# Sequential Substitution of a Nanobody Against the Protease Prp

The target was the ribosomal processing cysteine protease Prp from Bacillota, and the binder was a nanobody; residues are numbered sequentially along each chain.

Target sequence: MISVAITKRNNQYYSILFDGHAGYDDAGYDIVCSAVSVLVLNTINSIEKFTDDAMTTEFVEEDGHIFTTFPESLSEKSQVLLDAMLLGLEEIQKQYGDEYISLLYKEV

Starting nanobody: QVQLQESGGGLVQPGGSLRLSCAASGTTDTILFMGWYRQAPGKERELVASINIDGHTNYAESVEGRFTISRDNVKNTLYLQMNSLKPEDTAMYYCRDFDNPSWGQGTQVTVSS

All structures and outcomes below were computed, not measured, and the binding effects that a model predicts may not be those an experiment would find.

## 1. Trial 1: positions 54, 96 and 99

The case of tyrosine in place of Asp54, phenylalanine in place of Arg96 and proline in place of Asp99 was this: the variant was predicted to bind the target far worse than the starting design, which was the current lead. In that lead, Asp54 in CDR2 only grazed Ser102 and Leu104 of the target. In CDR3, Arg96 formed a salt bridge with target Glu58 and packed against Phe67, while Asp99 formed a salt bridge with target Lys106. The model gave no reliable placement for the variant, so its new contacts cannot be read. Two of the substitutions removed charges that had been paired with the target, which probably contributed, though the three were not separated. The lead was unchanged.

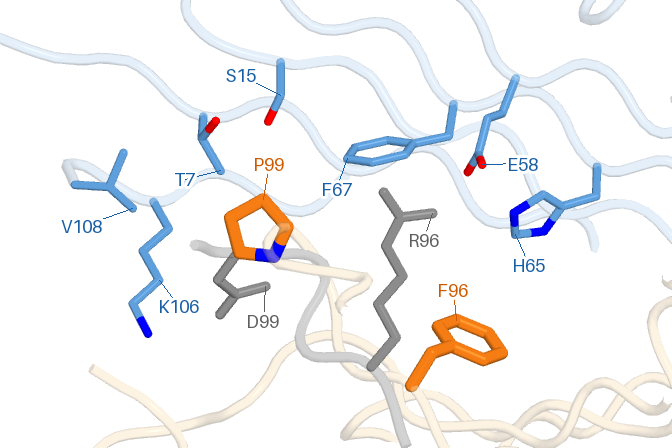
Close-up of proline in place of Asp99 and phenylalanine in place of Arg96, with the old side chains in gray, the new ones in orange and target residues, including Glu58, Phe67 and Lys106, in blue. Dashes in these pictures mark polar contacts in a single prediction; the text goes by what most predictions agree on, which may be fewer bonds.

## 2. Trial 2: position 101

What alanine in place of Pro101 did, basically, was improve predicted binding. Pro101, in CDR3, had packed on Tyr14 and Phe67 of the target; Ala101 kept only Phe67. Elsewhere, the backbones of Thr57 and Asn100 gained hydrogen bonds to target His21 and Tyr14, while Tyr37 lost its bond to His65, Ser50 its bond to Asp19, and Asn52 its packing on Leu104. This balance does not plainly explain the gain. One inference is that alanine, less rigid than proline, let the loop settle better. This single substitution was carried forward, and the variant became the current lead.

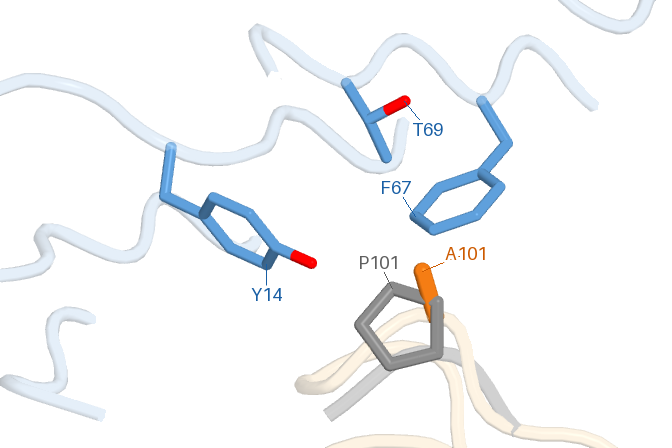
Close-up of alanine in place of Pro101, with target residues Tyr14, Phe67 and Thr69.

## 3. Trial 3: positions 29, 31, 98 and 99

Proline in place of Asp29, leucine in place of Ile31, valine in place of Phe98 and serine in place of Asp99, set against the current lead: predicted far worse. In CDR1, Asp29 had packed on target Lys106, which Ile31 merely brushed. In CDR3, Phe98 had packed on Leu17, His65 and Phe67, and Asp99 had packed on Thr7 and paired its charge with Lys106. No trustworthy arrangement emerged for the variant. Serine carries no charge to offer Lys106, and that may be part of the reason, but four changes came together and none can be singled out. The lead stayed as it was.

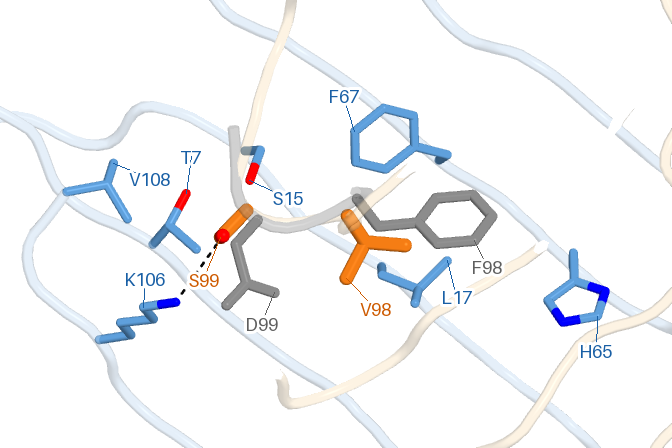
Close-up of valine in place of Phe98 and serine in place of Asp99, with target residues including Leu17, His65, Phe67 and Lys106.

## 4. Trial 4: positions 32, 58 and 96

If the binder underwent substitution of tyrosine for Leu32, serine for Asn58 and threonine for Arg96, its complex with the target was predicted to form far less readily. Leu32, in CDR1, had packed on Leu104 and Lys106 of the target; Tyr32 kept only Leu104. In CDR2, the side chain at position 58 exchanged a hydrogen bond to the backbone of Asp63 for one to Asp19. Arg96 had paired with Glu58 and packed on Phe67, whereas Thr96 held no steady contact. Binder residues Asp29, Phe33 and Ile53 also lost packing, against small gains by Tyr37 and Glu61. The likeliest weakness was the short, uncharged threonine facing Glu58, although the trial did not isolate it. The lead was retained.

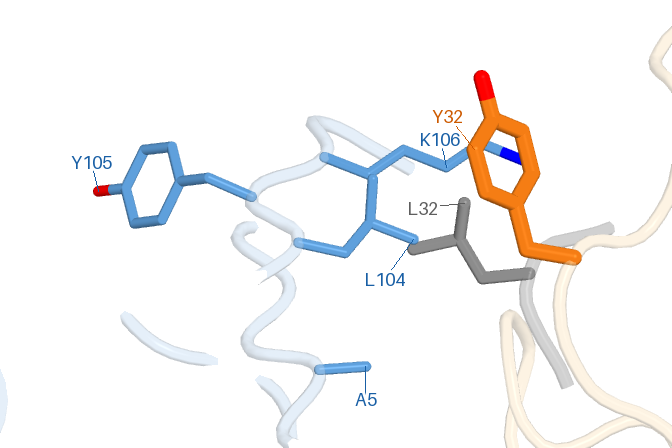
Close-up of tyrosine in place of Leu32, with target residues Ala5, Leu104, Tyr105 and Lys106.

## 5. Trial 5: positions 30, 57 and 100

The case of aspartate in place of Thr30, alanine in place of Thr57 and histidine in place of Asn100 was this: the variant was predicted to bind the target about as well as the current lead. Position 30, in CDR1, kept its hydrogen bond to target Lys106, as it could because the bond came from the binder's backbone. In CDR2, Ala57 lost the backbone bond that Thr57 had made to His21. In CDR3, His100 gave up a backbone bond to Tyr14 and packed on Val108 instead. Ser50 regained a bond to Asp19, while Ile53 lost its packing on Leu104. Gains and losses appeared to offset one another. None of the three substitutions was carried forward.

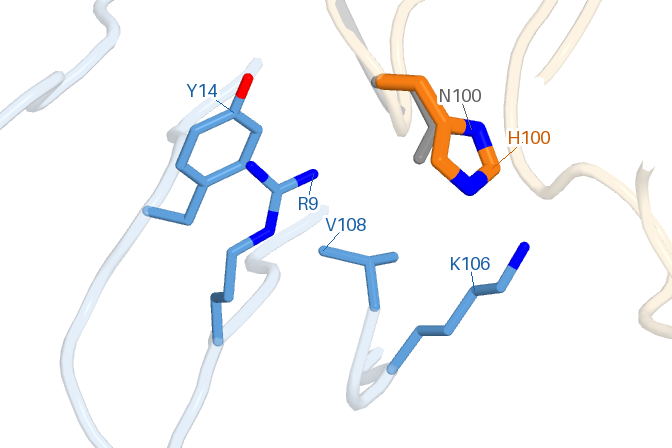
Close-up of histidine in place of Asn100, with target residues Arg9, Tyr14, Lys106 and Val108.

## 6. Trial 6: positions 56, 58 and 98

What tyrosine in place of His56, threonine in place of Asn58 and tyrosine in place of Phe98 did together was improve predicted binding. In CDR2, Tyr56 still packed on target Met1 and added a hydrogen bond to its backbone. Thr58 bonded to Asp19 and packed on His21, where Asn58 had bonded to the backbone of Asp63. In CDR3, Tyr98 kept all of the packing of Phe98 on Leu17, His65 and Phe67, and added a hydrogen bond to His65. Tyrosine's hydroxyl probably helped by adding polar contacts without giving up aromatic surface, but the share of each substitution is unknown. All three were carried forward in a new lead.

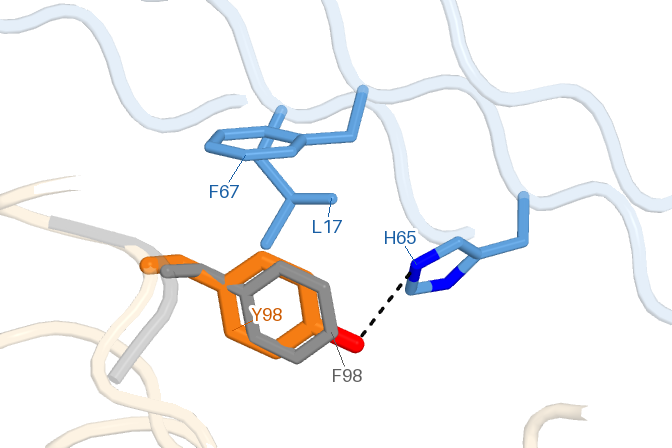
Close-up of tyrosine in place of Phe98, with target residues Leu17, His65 and Phe67.

## 7. Trial 7: position 52

Glutamine in place of Asn52, set against the current lead: predicted far worse. The residue sits in CDR2, and both side chains formed a hydrogen bond to target Ser3, so the direct contact survived. The losses lay around it: Ile53 no longer packed on Leu104, Thr58 lost its bond to Asp19, and Asn100 lost its bond to Arg9. Glutamine has the same amide group on a longer side chain, and the extra length may have disturbed the neighboring contacts. Asn52 was kept.

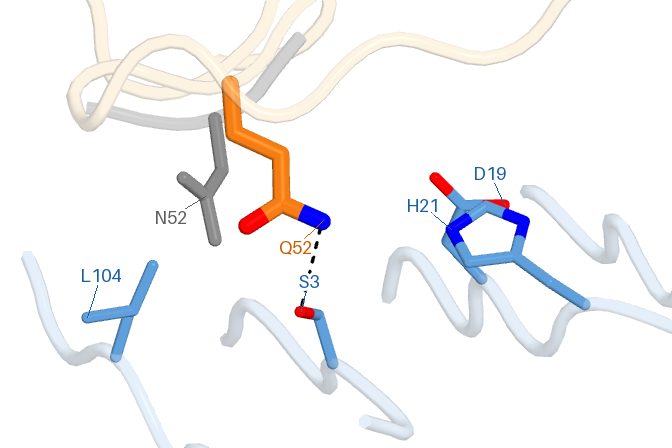
Close-up of glutamine in place of Asn52, with target residues Ser3, Asp19, His21 and Leu104.

## 8. Trial 8: positions 53, 98, 99 and 101

If the binder underwent substitution of leucine for Ile53, glutamate for Tyr98, valine for Asp99 and serine for Ala101, its complex with the target was predicted to form far less readily. Ile53, in CDR2, had packed on target Leu104. The other three lie in CDR3, where Tyr98 had packed on Leu17, His65 and Phe67 and bonded to His65, Asp99 had paired with Lys106, and Ala101 had packed on Tyr14 and Phe67. The variant's own contacts could not be modelled with confidence. Putting a charge where an aromatic ring had met Leu17 and Phe67 was probably unfavorable, though the effects were not separated. The lead did not change.

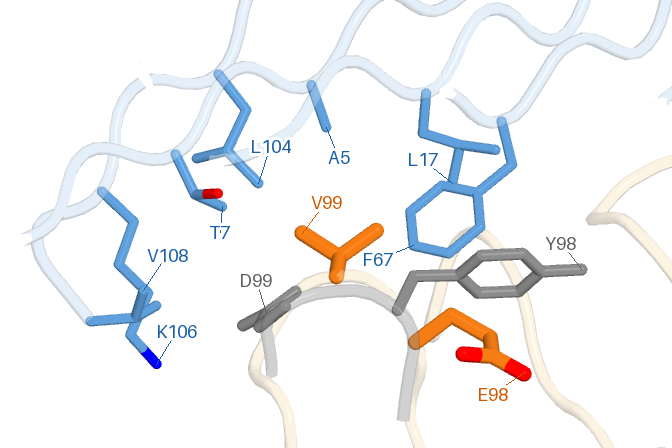
Close-up of valine in place of Asp99 and glutamate in place of Tyr98, with target residues including Leu17, Phe67, Leu104 and Lys106.

## 9. Trial 9: positions 30, 98 and 99

The case of aspartate in place of Thr30, isoleucine in place of Tyr98 and tyrosine in place of Asp99 was this: the variant was predicted to bind the target far worse. The lead had a backbone hydrogen bond from Thr30 to target Lys106, the aromatic packing of Tyr98 with its bond to His65, and the salt bridge from Asp99 to Lys106. The variant's placement was too uncertain to show what replaced them. Isoleucine is neither aromatic nor able to form a side-chain hydrogen bond, a plausible but unisolated cause. The lead remained in place.

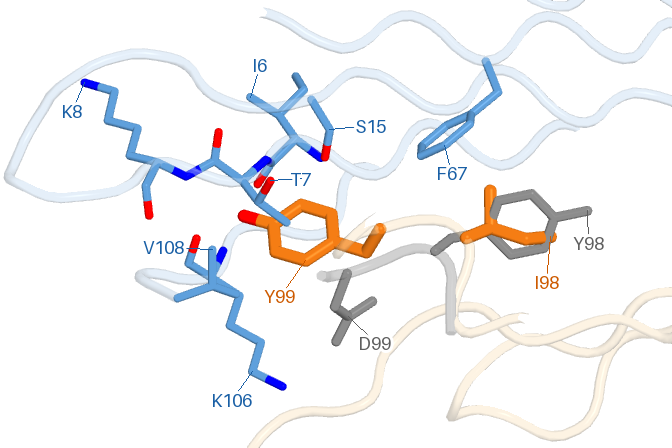
Close-up of tyrosine in place of Asp99 and isoleucine in place of Tyr98, with the variant laid onto the earlier design's pose and target residues including Thr7, Phe67 and Lys106.

## 10. Trial 10: positions 53, 54 and 100

What valine in place of Ile53, lysine in place of Asp54 and tyrosine in place of Asn100 did together was reduce predicted binding. In CDR2, Val53 still packed on target Leu104, and Lys54 made only marginal contact with Ser102 and Leu104. In CDR3, Tyr100 packed on Val108 but lost the hydrogen bonds of Asn100 to Arg9 and Tyr14. Asn52 and Thr58 gained some packing, and Ala101 lost Tyr14. The contacts do not show which change mattered most. The lead was kept.

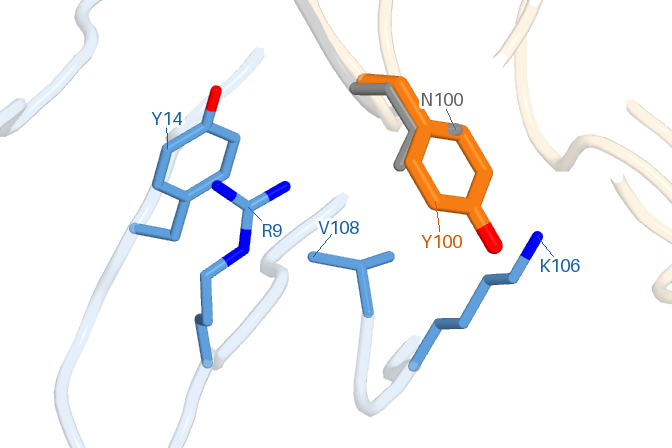
Close-up of tyrosine in place of Asn100, with target residues Arg9, Tyr14, Lys106 and Val108.

## 11. Trial 11: position 98

Histidine in place of Tyr98, set against the current lead: predicted far worse. Tyr98 had packed on Leu17, His65 and Phe67 of the target and formed a hydrogen bond to His65. His98 still packed on Leu17 and Phe67 but lost both contacts with His65. Thr58 also lost its packing on His21, and Ala101 its packing on Tyr14. Histidine's smaller, more polar ring was probably a poorer match for this largely aromatic patch. Here the substitution stood alone, so the predicted loss belongs to it. Tyr98 stayed.

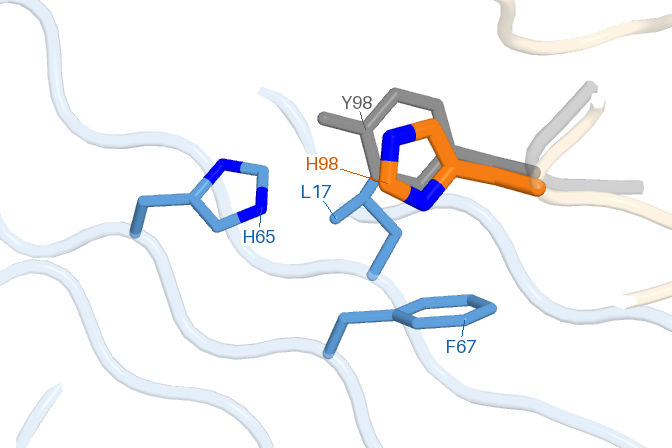
Close-up of histidine in place of Tyr98, with target residues Leu17, His65 and Phe67.

## 12. Trial 12: position 33

If the binder underwent substitution of isoleucine for Phe33, its complex with the target was predicted to form less readily. Phe33, in CDR1, had packed on Ser3, Ala5, Leu17, Asp19 and Leu104 of the target. Ile33 reached only Ala5 and Leu17, while neighboring Leu32 gained packing on Tyr105. The smaller side chain, lacking an aromatic ring, probably covered too little of the surface. Phe33 was retained.

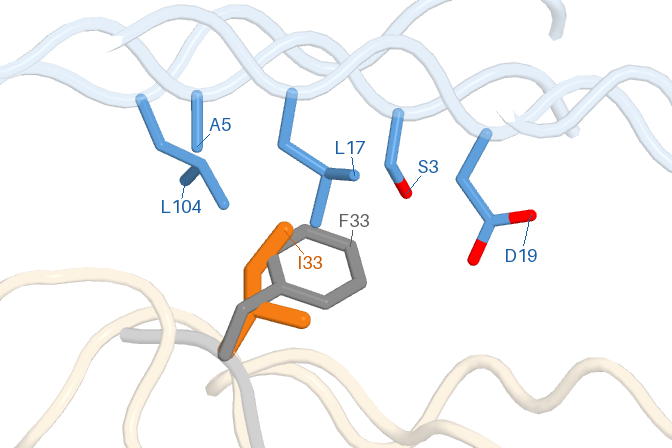
Close-up of isoleucine in place of Phe33, with target residues Ser3, Ala5, Leu17, Asp19 and Leu104.

## 13. Trial 13: positions 29, 31, 53 and 96

The case of glutamate in place of Asp29, phenylalanine in place of Ile31, proline in place of Ile53 and glutamine in place of Arg96 was this: the variant was predicted to bind the target far worse. Glu29 gained a salt bridge with target Lys106, but Phe31 found no steady partner, Pro53 lost Leu104, and Gln96 kept only a faint touch on Phe67. The binder also shifted on the target. Tyr37 gained contacts with Glu58 and Asn52 a bond to Asp19, while Thr30 and Leu32 lost theirs with Lys106, and Leu32 its packing on Leu104. Uncharged glutamine could not replace arginine's salt bridge with Glu58, which may have contributed. The lead was unchanged.

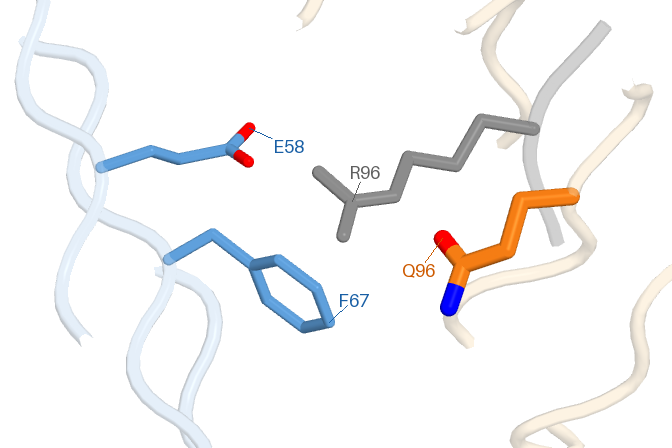
Close-up of glutamine in place of Arg96, with target residues Glu58 and Phe67.

## 14. Trial 14: positions 29, 30, 31 and 56

What tyrosine in place of Asp29, aspartate in place of Thr30, leucine in place of Ile31 and arginine in place of Tyr56 did together was greatly reduce predicted binding. The three CDR1 residues had all lain near target Lys106, with Asp29 packing on it and Thr30 bonding through its backbone. In CDR2, Tyr56 had packed on Met1 and bonded to its backbone. No dependable contacts could be assigned to the variant, so the cause remains open. The lead stood.

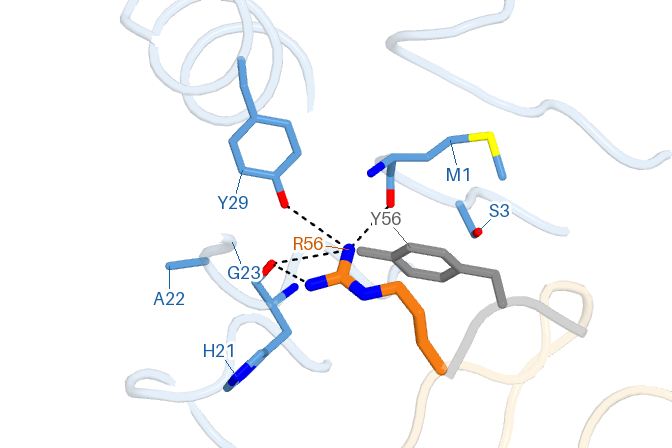
Close-up of arginine in place of Tyr56, with target residues including Met1, Ser3, His21 and Tyr29.

## 15. Trial 15: position 99

Tryptophan in place of Asp99, set against the current lead: predicted far worse. Asp99 had formed a salt bridge with target Lys106, and the model could not place the variant with confidence. Tryptophan is bulky and uncharged, so it could not have preserved that charge pairing, which is the probable reason. With no other substitution present, the predicted loss can be assigned to this position. Asp99 was kept.

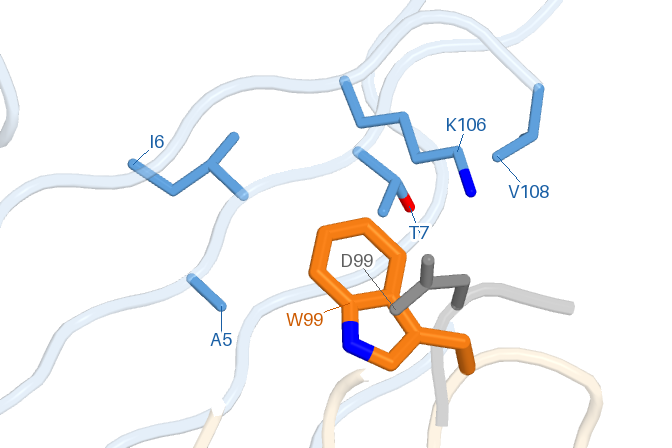
Close-up of tryptophan in place of Asp99, with target residues Ala5, Ile6, Thr7, Lys106 and Val108.

## 16. Trial 16: positions 54, 57, 100 and 101

If the binder underwent substitution of glutamate for Asp54, alanine for Thr57, histidine for Asn100 and aspartate for Ala101, its complex with the target was predicted to form more readily. In CDR2, Glu54 formed a hydrogen bond to target Ser102, where Asp54 had only skimmed Leu104; position 57 had no steady contact before or after. In CDR3, His100 exchanged bonds to Arg9 and Tyr14 for packing on Val108, and Asp101 kept Phe67 but lost Tyr14. Tyr37 gained a bond to Glu58 and packed on it. Glutamate's longer side chain probably helped it reach Ser102, but the gain belongs to the group. All four substitutions were carried forward in a new lead.

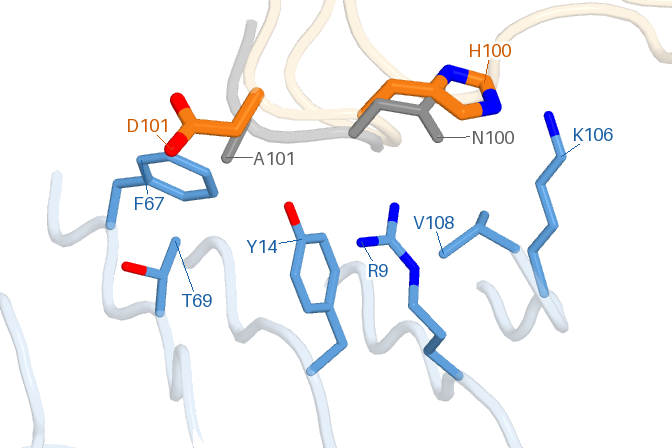
Close-up of histidine in place of Asn100 and aspartate in place of Ala101, with target residues including Arg9, Tyr14, Phe67 and Val108.

## 17. Trial 17: positions 32, 53, 58 and 98

The case of arginine in place of Leu32, valine in place of Ile53, arginine in place of Thr58 and phenylalanine in place of Tyr98 was this: the variant was predicted to bind the target far worse. Leu32 had packed on Leu104 and Lys106 of the target, Ile53 on Leu104, and Thr58 on Asp19 and His21 with a bond to Asp19. Tyr98 had combined packing with its bond to His65. The variant could not be placed reliably. Arg32 would have brought a positive charge near Lys106, a possible source of repulsion, but the four effects remain entangled. The lead was unchanged.

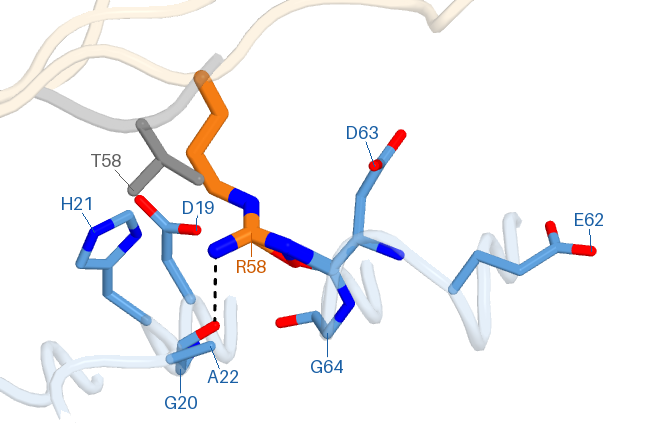
Close-up of arginine in place of Thr58, with target residues including Asp19, His21, Glu62 and Asp63.

## The final design

The lead from Trial 16 was the best design overall and was predicted to bind far better than the starting nanobody. It differed by glutamate at 54, tyrosine at 56, threonine at 58, alanine at 57, tyrosine at 98, histidine at 100 and aspartate at 101.

Final nanobody: QVQLQESGGGLVQPGGSLRLSCAASGTTDTILFMGWYRQAPGKERELVASINIEGYATYAESVEGRFTISRDNVKNTLYLQMNSLKPEDTAMYYCRDYDHDSWGQGTQVTVSS

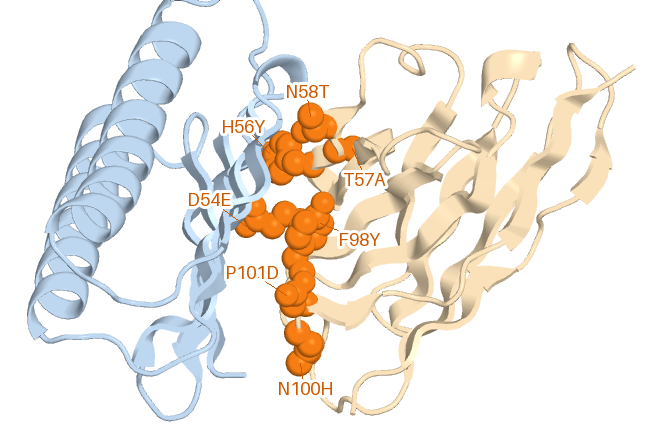
The whole final complex, with the target in pale blue, the binder in pale orange and the side chains that differ from the start shown as orange spheres.

## What this target appears to want from a binder

The predictions most clearly favored a negative charge at position 99, facing target Lys106. Every replacement there fared far worse, including tryptophan on its own. Position 98 favored tyrosine, which packs on Leu17, His65 and Phe67 and can bond to His65; histidine alone fared far worse, and glutamate, isoleucine and valine did so in combinations. Phenylalanine served in the starting design, so its part in the last trial is uncertain.

Phe33 favored a large aromatic side chain, and Asn52 did not tolerate the longer glutamine. Arg96 is best kept for Glu58 and Phe67, since each uncharged replacement fared far worse, though always alongside other changes. In the same qualified sense, Leu32 and Ile53 are best left as nonpolar contacts near Leu104.

Around the edge, the predictions favored tyrosine at 56 near Met1, threonine at 58 near Asp19 and His21, and glutamate at 54 near Ser102, all seen only within groups. Position 101 improved when proline gave way to alanine, and aspartate was accepted later within a group. Histidine at 100 was accepted beside Val108. The predictions advise against removing the charges that meet Lys106 and Glu58, or shrinking the aromatic side chains at 33 and 98.